# A nanobody against the endoribonuclease YbeY

The starting design is a 112-residue nanobody (VHH) modelled against the endoribonuclease YbeY from Planctomycetota. All structures here, and all gains, losses and ties between designs, are computed estimates rather than measurements.

Target sequence: MLMKKNRKIVITNEQSHVEIIPSQIKKALELIPELDNFRLSIVYVDDAEISTFNERYLKHTGPTDVLSFPISSKEGELIVSAETALREATERKIDVQGEILLYTFHGVLHLLGYDDHSDEEYKEMHAIEKKLLEQLGYTWSWDD

Starting nanobody: EVQLVESGGGLVQAGGSLRLSCVASGITSSKSNTAWYRQPPGNERDWVATIVKDGVIYADSVKGRFTVSRDNAKNTLYLQMNSLEPEDTATYYCWDLREIIWGQGTLVTVSS

Modelled complex:
């Protein structure tokens, strides 16, 4: 009998700063088998919209790159600022599509239980993100 | 350069047992979430079990029959499979998220 995966990735684009390519993002997320039975919603927004979520839910002001909202052990939502991605990619002269994927991977790793509170945790998350991007053909260094 | 190498697969009759090994070379921390997956012939991969900080989480289809253990001194993850059924026939893979790598797989065939 054929076993059916329960992976569901829903991508919603609410901004026009960066072209969002859902098939590219879904293909990139196939590198992470922990998502095979996961319901993931990803919303790409501008800085104004993500600042609203950041203030309302995390009590911080201003824009950020990605917010992660776990719903259950197998369900979560990401809010990603494509405007922040465009600004950072422009300043660093790198591919904006790679920056979008970086933020998307970062949010996913948080939903999977990774954290970046300590220097060790920070380095671990960034090492994973770098390897994911390298498998997709992107190369760069990442520093805070 | 981390490598994962599975071994221990083979042909076994229903009701039998096998133990699979996954040897990591090039350093994998005992803190990493390492998992067993399997891919039945002609089907998509299935999650089998994951080692986490506080123990092991199993798929419902294998709970009570399969046991995962780890030997940190040998960088080896084990999958003990008991009471095997023909539905357990698959290529078994280990997976390491920290290194973003799969092993090459080891084939388990369970005959009735």
């Amino acid at each position: 009998m054929l076993m059916k995966k329960n992976r569901k990735i829903v991508i919603t684009n609410e901004q026009s700063h960066v072209e969002i390519i859902p098939s590219q993002i879904k293909k990139a997320l196939e590198l992470i088998p922990e998502l095979d039975n996961f319901r993931l919603s990803i919303v790409y927004v501008d800085d104004a919209e993500i600042s609203t979520f950041n203030e309302r839910y995390l009590k911080h002001t201003g824009p950020t790159d990605v917010l992660s909202f776990p719903i259950s052990s197998k369900e979560g939502e990401l809010i990603v600022s494509a405007e922040t991605a465009l600004r950072e990619a422009t300043e660093r002269k790198i591919d904006v599509q790679g920056e979008i994927l970086l933020y998307t991977f970062h949010g996913v790793l948080h939903l999977l239980g990774y954290d970046d509170h300590s220097d060790e945790e920070y380095k671990e998350m960034h090492a994973i993100e770098k390897k994911l991007l390298e498998q997709l053909g992107y190369t760069w260094s990442w520093d805070d | 350069e981390v490598q994962l190498v599975e071994s221990g697969g083979g042909l076994v009759q229903a009701g039998g047992s096998l133990r699979l090994s996954c040897v990591a070379s090039g350093i994998t921390s005992s803190k990493s979430n390492t998992a067993w997956y399997r891919q039945p012939p002609g089907n998509e991969r299935d999650w089998v079990a994951t080692i986490v900080k506080d123990g092991v989480i199993y798929a419902d289809s294998v709970k009570g029959r399969f046991t995962v253990s780890r030997d940190n001194a040998k960088n080896t993850l084990y999958l003990q499979m008991n009471s095997l059924e023909p539905e357990d026939t698959a290529t078994y893979y280990c997976w390491d998220l920290r290194e973003i790598i799969w092993g090459q797989g080891t084939l388990v065939t369970v005959s009735s």

Residues are numbered sequentially along each chain, not by an antibody scheme.

The nanobody sits on a largely helical surface, using its CDR3 loop and its framework. Its Tyr37, Trp95 and Trp102 gather around target Pro33, and Trp95 also hydrogen-bonds to target Glu34. Binder Leu97 rests on target Glu34 and Tyr114, while binder Ile100 lies along target Ile128, Lys131, Leu132 and Gln135. Salt bridges join binder Lys31, Arg45, Arg98 and Glu99 to target Glu120, Asp36, Glu124 and Lys131, respectively.

Each variant is compared with the parent sequence, the best design up to that point. Mutations are always in the binder.

## CDR3 and CDR1 against the target's helices

Arg98→Gly, in CDR3, is predicted to be helpful. Arginine packs against target Glu124 and Ile128 and forms a salt bridge with the former, whereas glycine only grazes Tyr114, Ile128 and Lys131. Lost contacts cannot explain a gain, but the loop may settle more easily with a flexible residue that has no side chain. Gly98 enters the parent sequence.

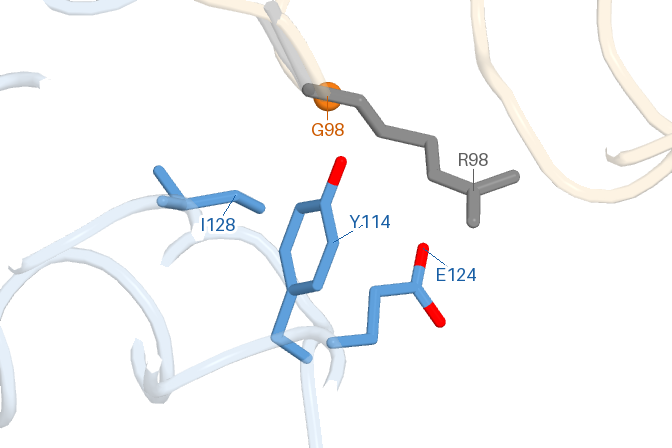
Arg98→Gly near target Tyr114, Glu124 and Ile128, with the old side chain gray, the new residue orange and target residues blue. These views use one predicted model apiece and draw its polar contacts as dashes; a bond that most other predictions lack is treated as absent in the text.

With Asn33→Arg in CDR1 and Ile100→Leu in CDR3, the modelled interface improves. Asn33 has no stable contact, but the longer arginine reaches the backbone of target Leu112 with a hydrogen bond. Leu100 keeps the packing on target Lys131 and Leu132, giving up isoleucine's contact with Ile128 and its backbone hydrogen bond to Gln135. This variant cannot separate the two effects, and both mutations are carried forward.

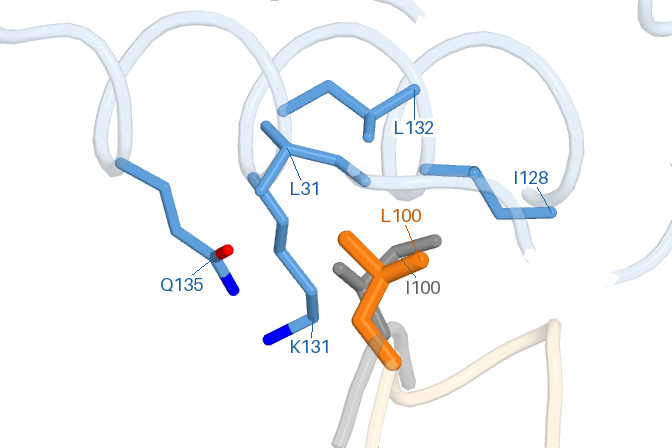
Ile100→Leu among target Leu31, Ile128, Lys131, Leu132 and Gln135.

Trp95→Phe, in CDR3, scores far below the parent sequence. Tryptophan packs on target Pro33 and Glu34 and hydrogen-bonds to the glutamate, while the variant cannot be placed reliably on the target. Phenylalanine is aromatic too, but it is smaller and lacks the ring NH, so both size and hydrogen bonding may matter.

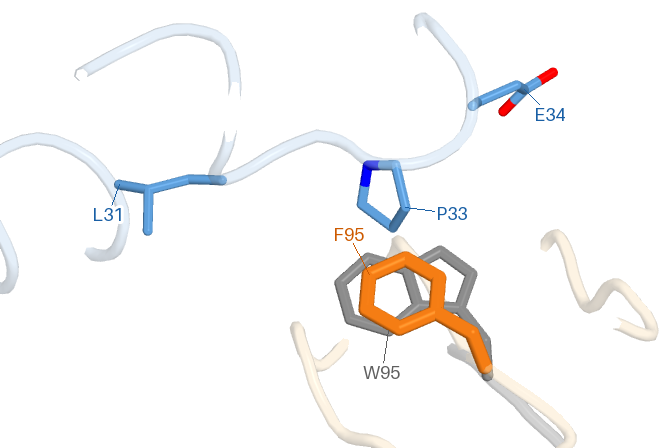
Trp95→Phe beside target Leu31, Pro33 and Glu34.

Ser29→Trp, in CDR1, is predicted to be harmless, with about the same standing as the parent sequence. Serine only brushes target Glu124, and tryptophan finds no lasting partner. A large ring presumably adds little without a surface to cover, and Ser29 stays.

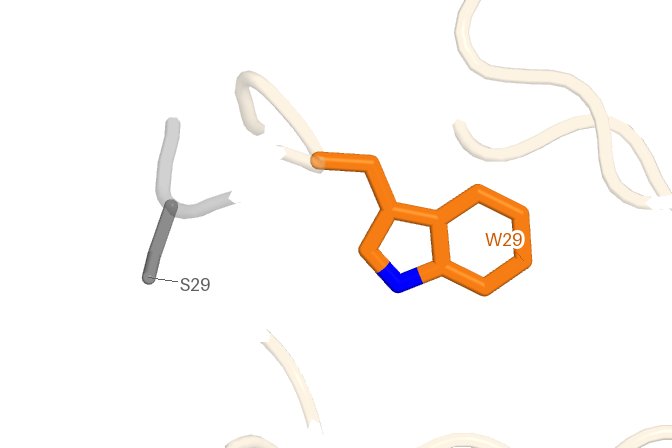
Ser29→Trp, with the old binder laid onto the new pose and no target residue close enough to draw.

The reversion Leu100→Ile gives a poorer predicted binder. Isoleucine adds contacts with target Ile128 and Gln135, including the backbone hydrogen bond, but binder Leu97 loses its packing on target Glu34. Branching close to the backbone may shift the loop unfavorably. This comparison isolates position 100 and supports keeping leucine, despite its fewer contacts.

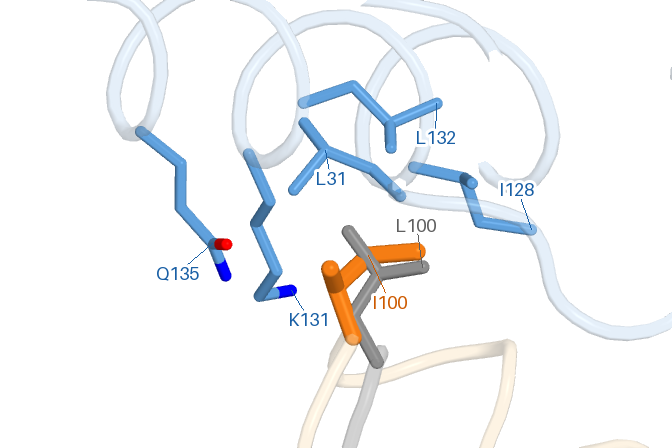
Leu100→Ile with target Leu31, Ile128, Lys131, Leu132 and Gln135.

Together, Lys31→Thr in CDR1 and Gly98→Leu in CDR3 are predicted to be very harmful. Threonine loses lysine's faint contact with target Glu124, and leucine packs on target Ile128 where glycine hardly reached. Binder Arg45 also comes close to the like-charged target Lys5. Crowding in the loop or repulsion could contribute, but neither mutation can be singled out, and neither is kept.

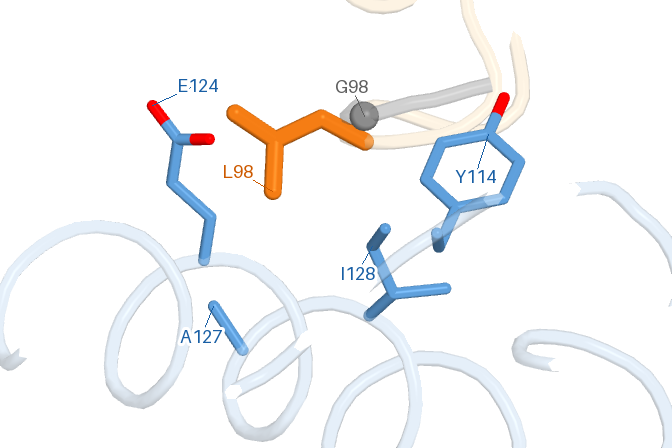
Gly98→Leu near target Tyr114, Glu124, Ala127 and Ile128.

## The patch around target Pro33 and Glu34

With Trp95→Ile, the modelled interface deteriorates sharply. No dependable pose emerges to replace the one in which tryptophan meets target Pro33 and Glu34. Isoleucine offers neither a broad ring nor a side-chain hydrogen-bond donor, which suggests that hydrophobicity alone is insufficient here.

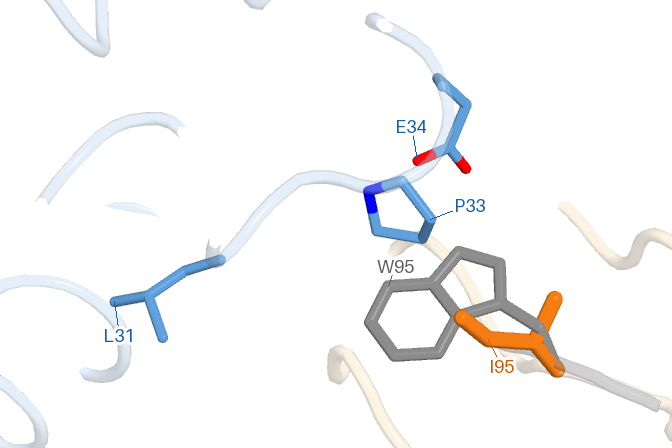
Trp95→Ile, laid onto the earlier design's pose, with target Leu31, Pro33 and Glu34.

The pair Arg33→Asn and Leu97→Tyr makes a much poorer predicted binder. In the parent sequence, Arg33 bonds to the backbone of target Leu112 and Leu97 lies against target Glu34 and Tyr114; the variant's placement is uncertain. Asparagine may be too short or tyrosine too bulky, and the combined result cannot say which. The parent sequence stands.

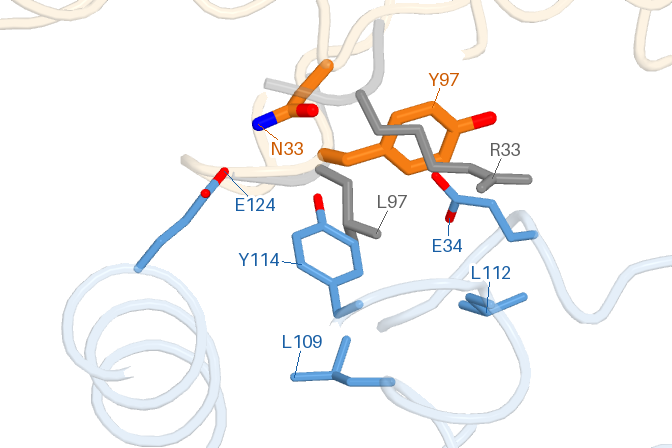
Leu97→Tyr and Arg33→Asn, laid onto the earlier design's pose, with target Glu34, Leu109, Leu112, Tyr114 and Glu124.

## CDR2 and CDR1 at the rim

Ile57→Glu, in CDR2, scores above the parent sequence. Isoleucine has no consistent contact, while glutamate just reaches target Lys74, whose positive charge complements it. Binder Arg33 also gains a salt bridge with target Glu34, so the benefit may be partly indirect. Glu57 joins Arg33, Gly98 and Leu100 in the parent sequence.

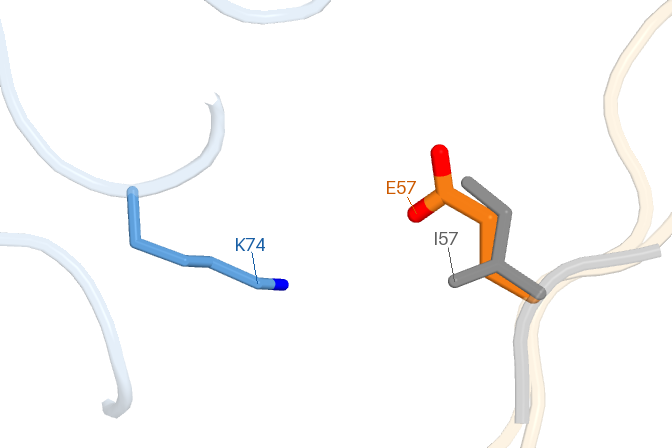
Ile57→Glu beside target Lys74.

Ser29→Leu with Ser32→Ile, both in CDR1, is predicted to be harmful. Position 29 remains out of steady contact, while Ile32 gains packing on target Tyr114 and Glu124 that serine lacks. Its neighbor Arg33, however, loses both the salt bridge to target Glu34 and its packing on Tyr114. The new contacts apparently fail to compensate, and both serines stay.

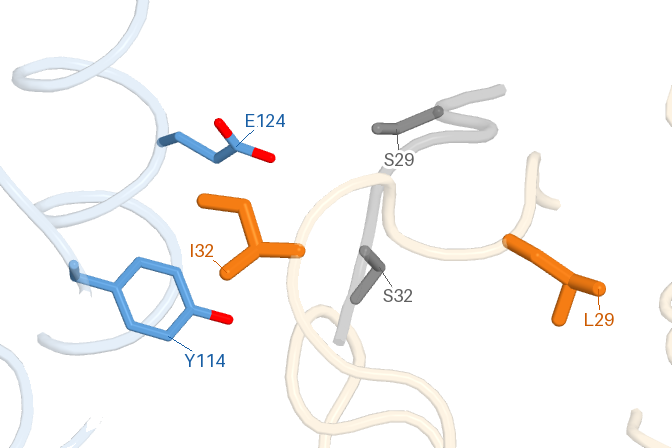
Ser32→Ile and Ser29→Leu with target Tyr114 and Glu124.

## CDR3 and its neighboring loops

Leu100→Met falls far below the parent sequence in predicted binding. Methionine packs on target Lys131 and Leu132, as leucine does. Elsewhere, binder Glu44 gains contact with target Met3, and binder Arg33 loses its salt bridge. The local contacts do not explain the drop, though a flexible, unbranched chain may hold the loop less firmly.

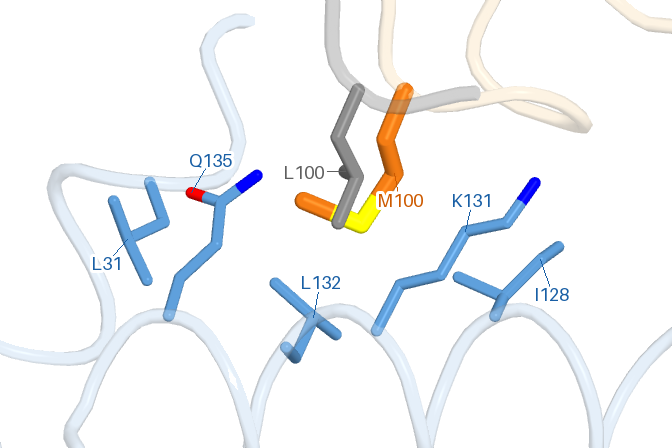
Leu100→Met among target Leu31, Ile128, Lys131, Leu132 and Gln135.

When Lys53→Tyr in CDR2 is combined with Trp95→Arg, the modelled interface deteriorates severely. Lys53 only skims target Glu121, whereas Trp95 engages target Pro33 and Glu34, and the variant has no trustworthy pose. Arginine can donate hydrogen bonds but lacks tryptophan's broad nonpolar face. The other position 95 variants make it the likelier cause, though Tyr53 is untested alone.

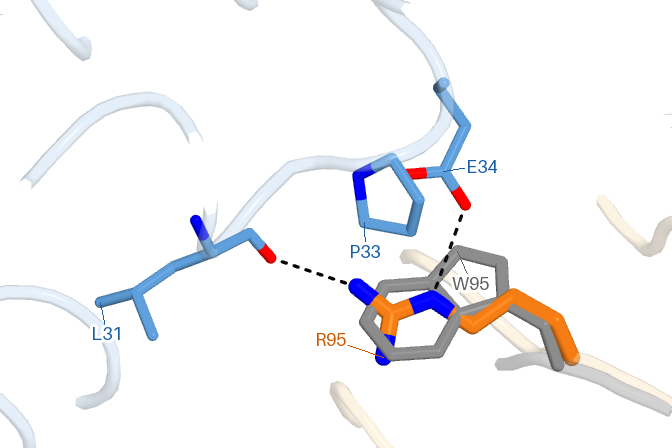
Trp95→Arg near target Leu31, Pro33 and Glu34.

Ser32→Ile plus Gly98→Leu yields a far poorer predicted binder. Position 32 has no stable contact before or after. Leu98 packs on target Glu124 and Ile128, replacing glycine's light touch on Ile128 and Lys131, while binder Arg33 loses its salt bridge. Filling the space beside the helix may displace other parts of the interface.

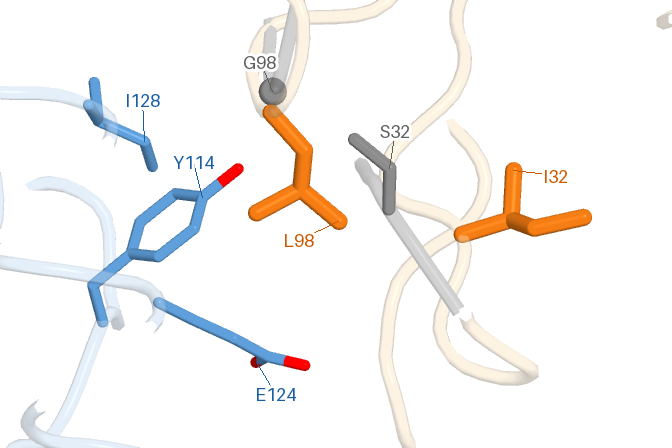
Gly98→Leu and Ser32→Ile with target Tyr114, Glu124 and Ile128.

Ser32→Ile alone scores below the parent sequence. Neither residue holds a contact with the target, yet the salt bridge from binder Arg33 to target Glu34 disappears, so isoleucine probably acts by disturbing CDR1. The loss is smaller than in the preceding variant, implying that Leu98 adds a cost of its own there.

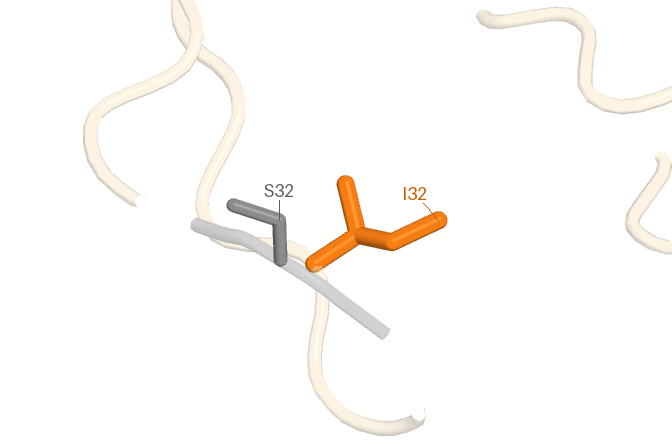
Ser32→Ile, with no target residue near enough to be drawn.

Thr34→Ser in CDR1, paired with Gly98→Leu, is predicted to be harmful. Position 34 stays out of steady contact, and Leu98 again packs on target Glu124 and Ile128. Binder Lys31 gains a salt bridge to target Glu120, and binder Arg45 packs on target Leu2. These gains leave the decline unexplained, although it fits a preference for glycine at 98.

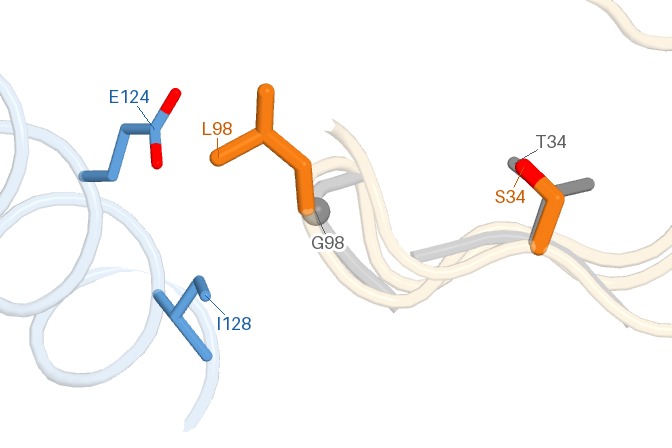
Gly98→Leu and Thr34→Ser with target Glu124 and Ile128.

Leu100→Tyr produces a much poorer predicted binder. Tyrosine retains the packing on target Lys131 and Leu132, adds Gln135 and hydrogen-bonds to the backbone of Leu31. Binder Ser29 gains a hydrogen bond to target Glu124, but binder Arg33 loses its salt bridge. Accommodating the larger ring may shift the whole nanobody.

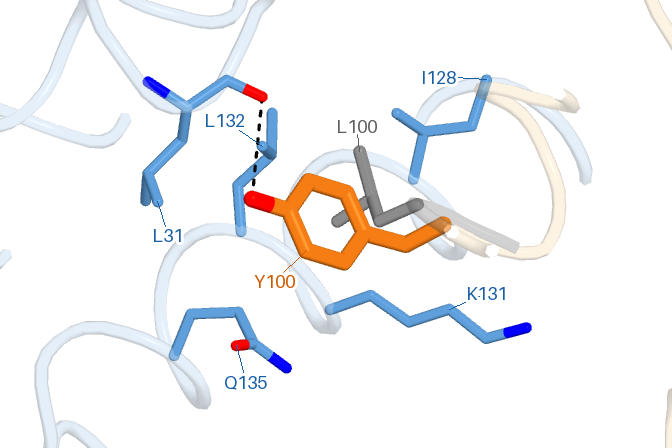
Leu100→Tyr beside target Leu31, Ile128, Lys131, Leu132 and Gln135.

Ser32→Ile with Glu99→Asn, in CDR3, scores far below the parent sequence. Ile32, like serine, has no lasting contact, and the Arg33 salt bridge is again lost. Asn99 hydrogen-bonds to target Lys131, which glutamate only grazes. Since Ile32 alone costs less, asparagine seems to add to the loss, perhaps by removing a negative charge near that lysine.

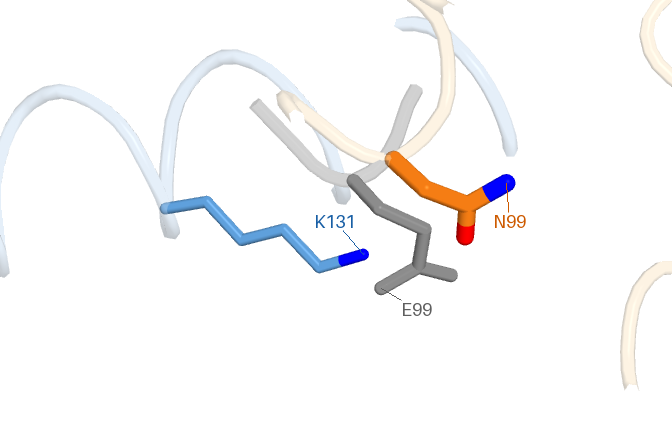
Glu99→Asn next to target Lys131.

Leu100→Asp is predicted to be very harmful. Leucine packs on target Lys131 and Leu132, whereas the aspartate variant finds no convincing pose. Despite the nearby lysine, a short, charged side chain is probably ill-suited to covering Leu132 and the lysine's hydrocarbon stem.

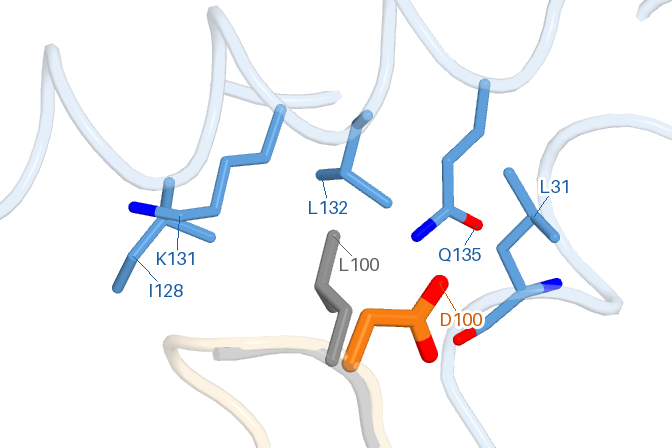
Leu100→Asp, laid onto the earlier design's pose, with target Leu31, Ile128, Lys131, Leu132 and Gln135.

## What this target wants from a binder

The best design carries Asn33→Arg, Ile57→Glu, Arg98→Gly and Ile100→Leu. It is a far better predicted binder than the starting design, with moderate confidence in its modelled interface.

Final nanobody: EVQLVESGGGLVQAGGSLRLSCVASGITSSKSRTAWYRQPPGNERDWVATIVKDGVEYADSVKGRFTVSRDNAKNTLYLQMNSLEPEDTATYYCWDLGELIWGQGTLVTVSS

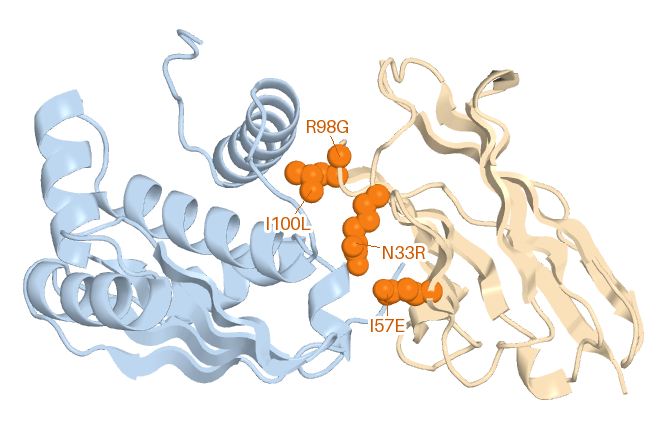
The whole final complex, with the target pale blue, the binder pale orange and side chains that differ from the start as orange spheres.

The predictions favor an aromatic cluster on target Pro33, formed by binder Tyr37, Trp95 and Trp102. Tryptophan at 95 appears especially important, supplying both a broad ring and a hydrogen bond to target Glu34. Binder Leu97 covers target Glu34 and Tyr114, and Arg33 reaches both of these as well as the backbone of target Leu112. In the framework, Glu44 and Arg45 meet the target's N-terminal segment, and Arg45 pairs with target Asp36.

Along the helix bearing target Lys131 and Leu132, the models prefer leucine at binder position 100 to isoleucine, methionine, tyrosine or aspartate. They also favor glycine at 98, glutamate at 57 near target Lys74 and, less directly, glutamate at 99.

The changes to avoid are replacing Trp95, adding bulk at 98 and placing isoleucine at 32. Many of the lower-scoring variants lose the salt bridge from binder Arg33 to target Glu34, often while gaining contacts elsewhere. On this surface, the predictions favor preserving the central interactions over collecting extra ones.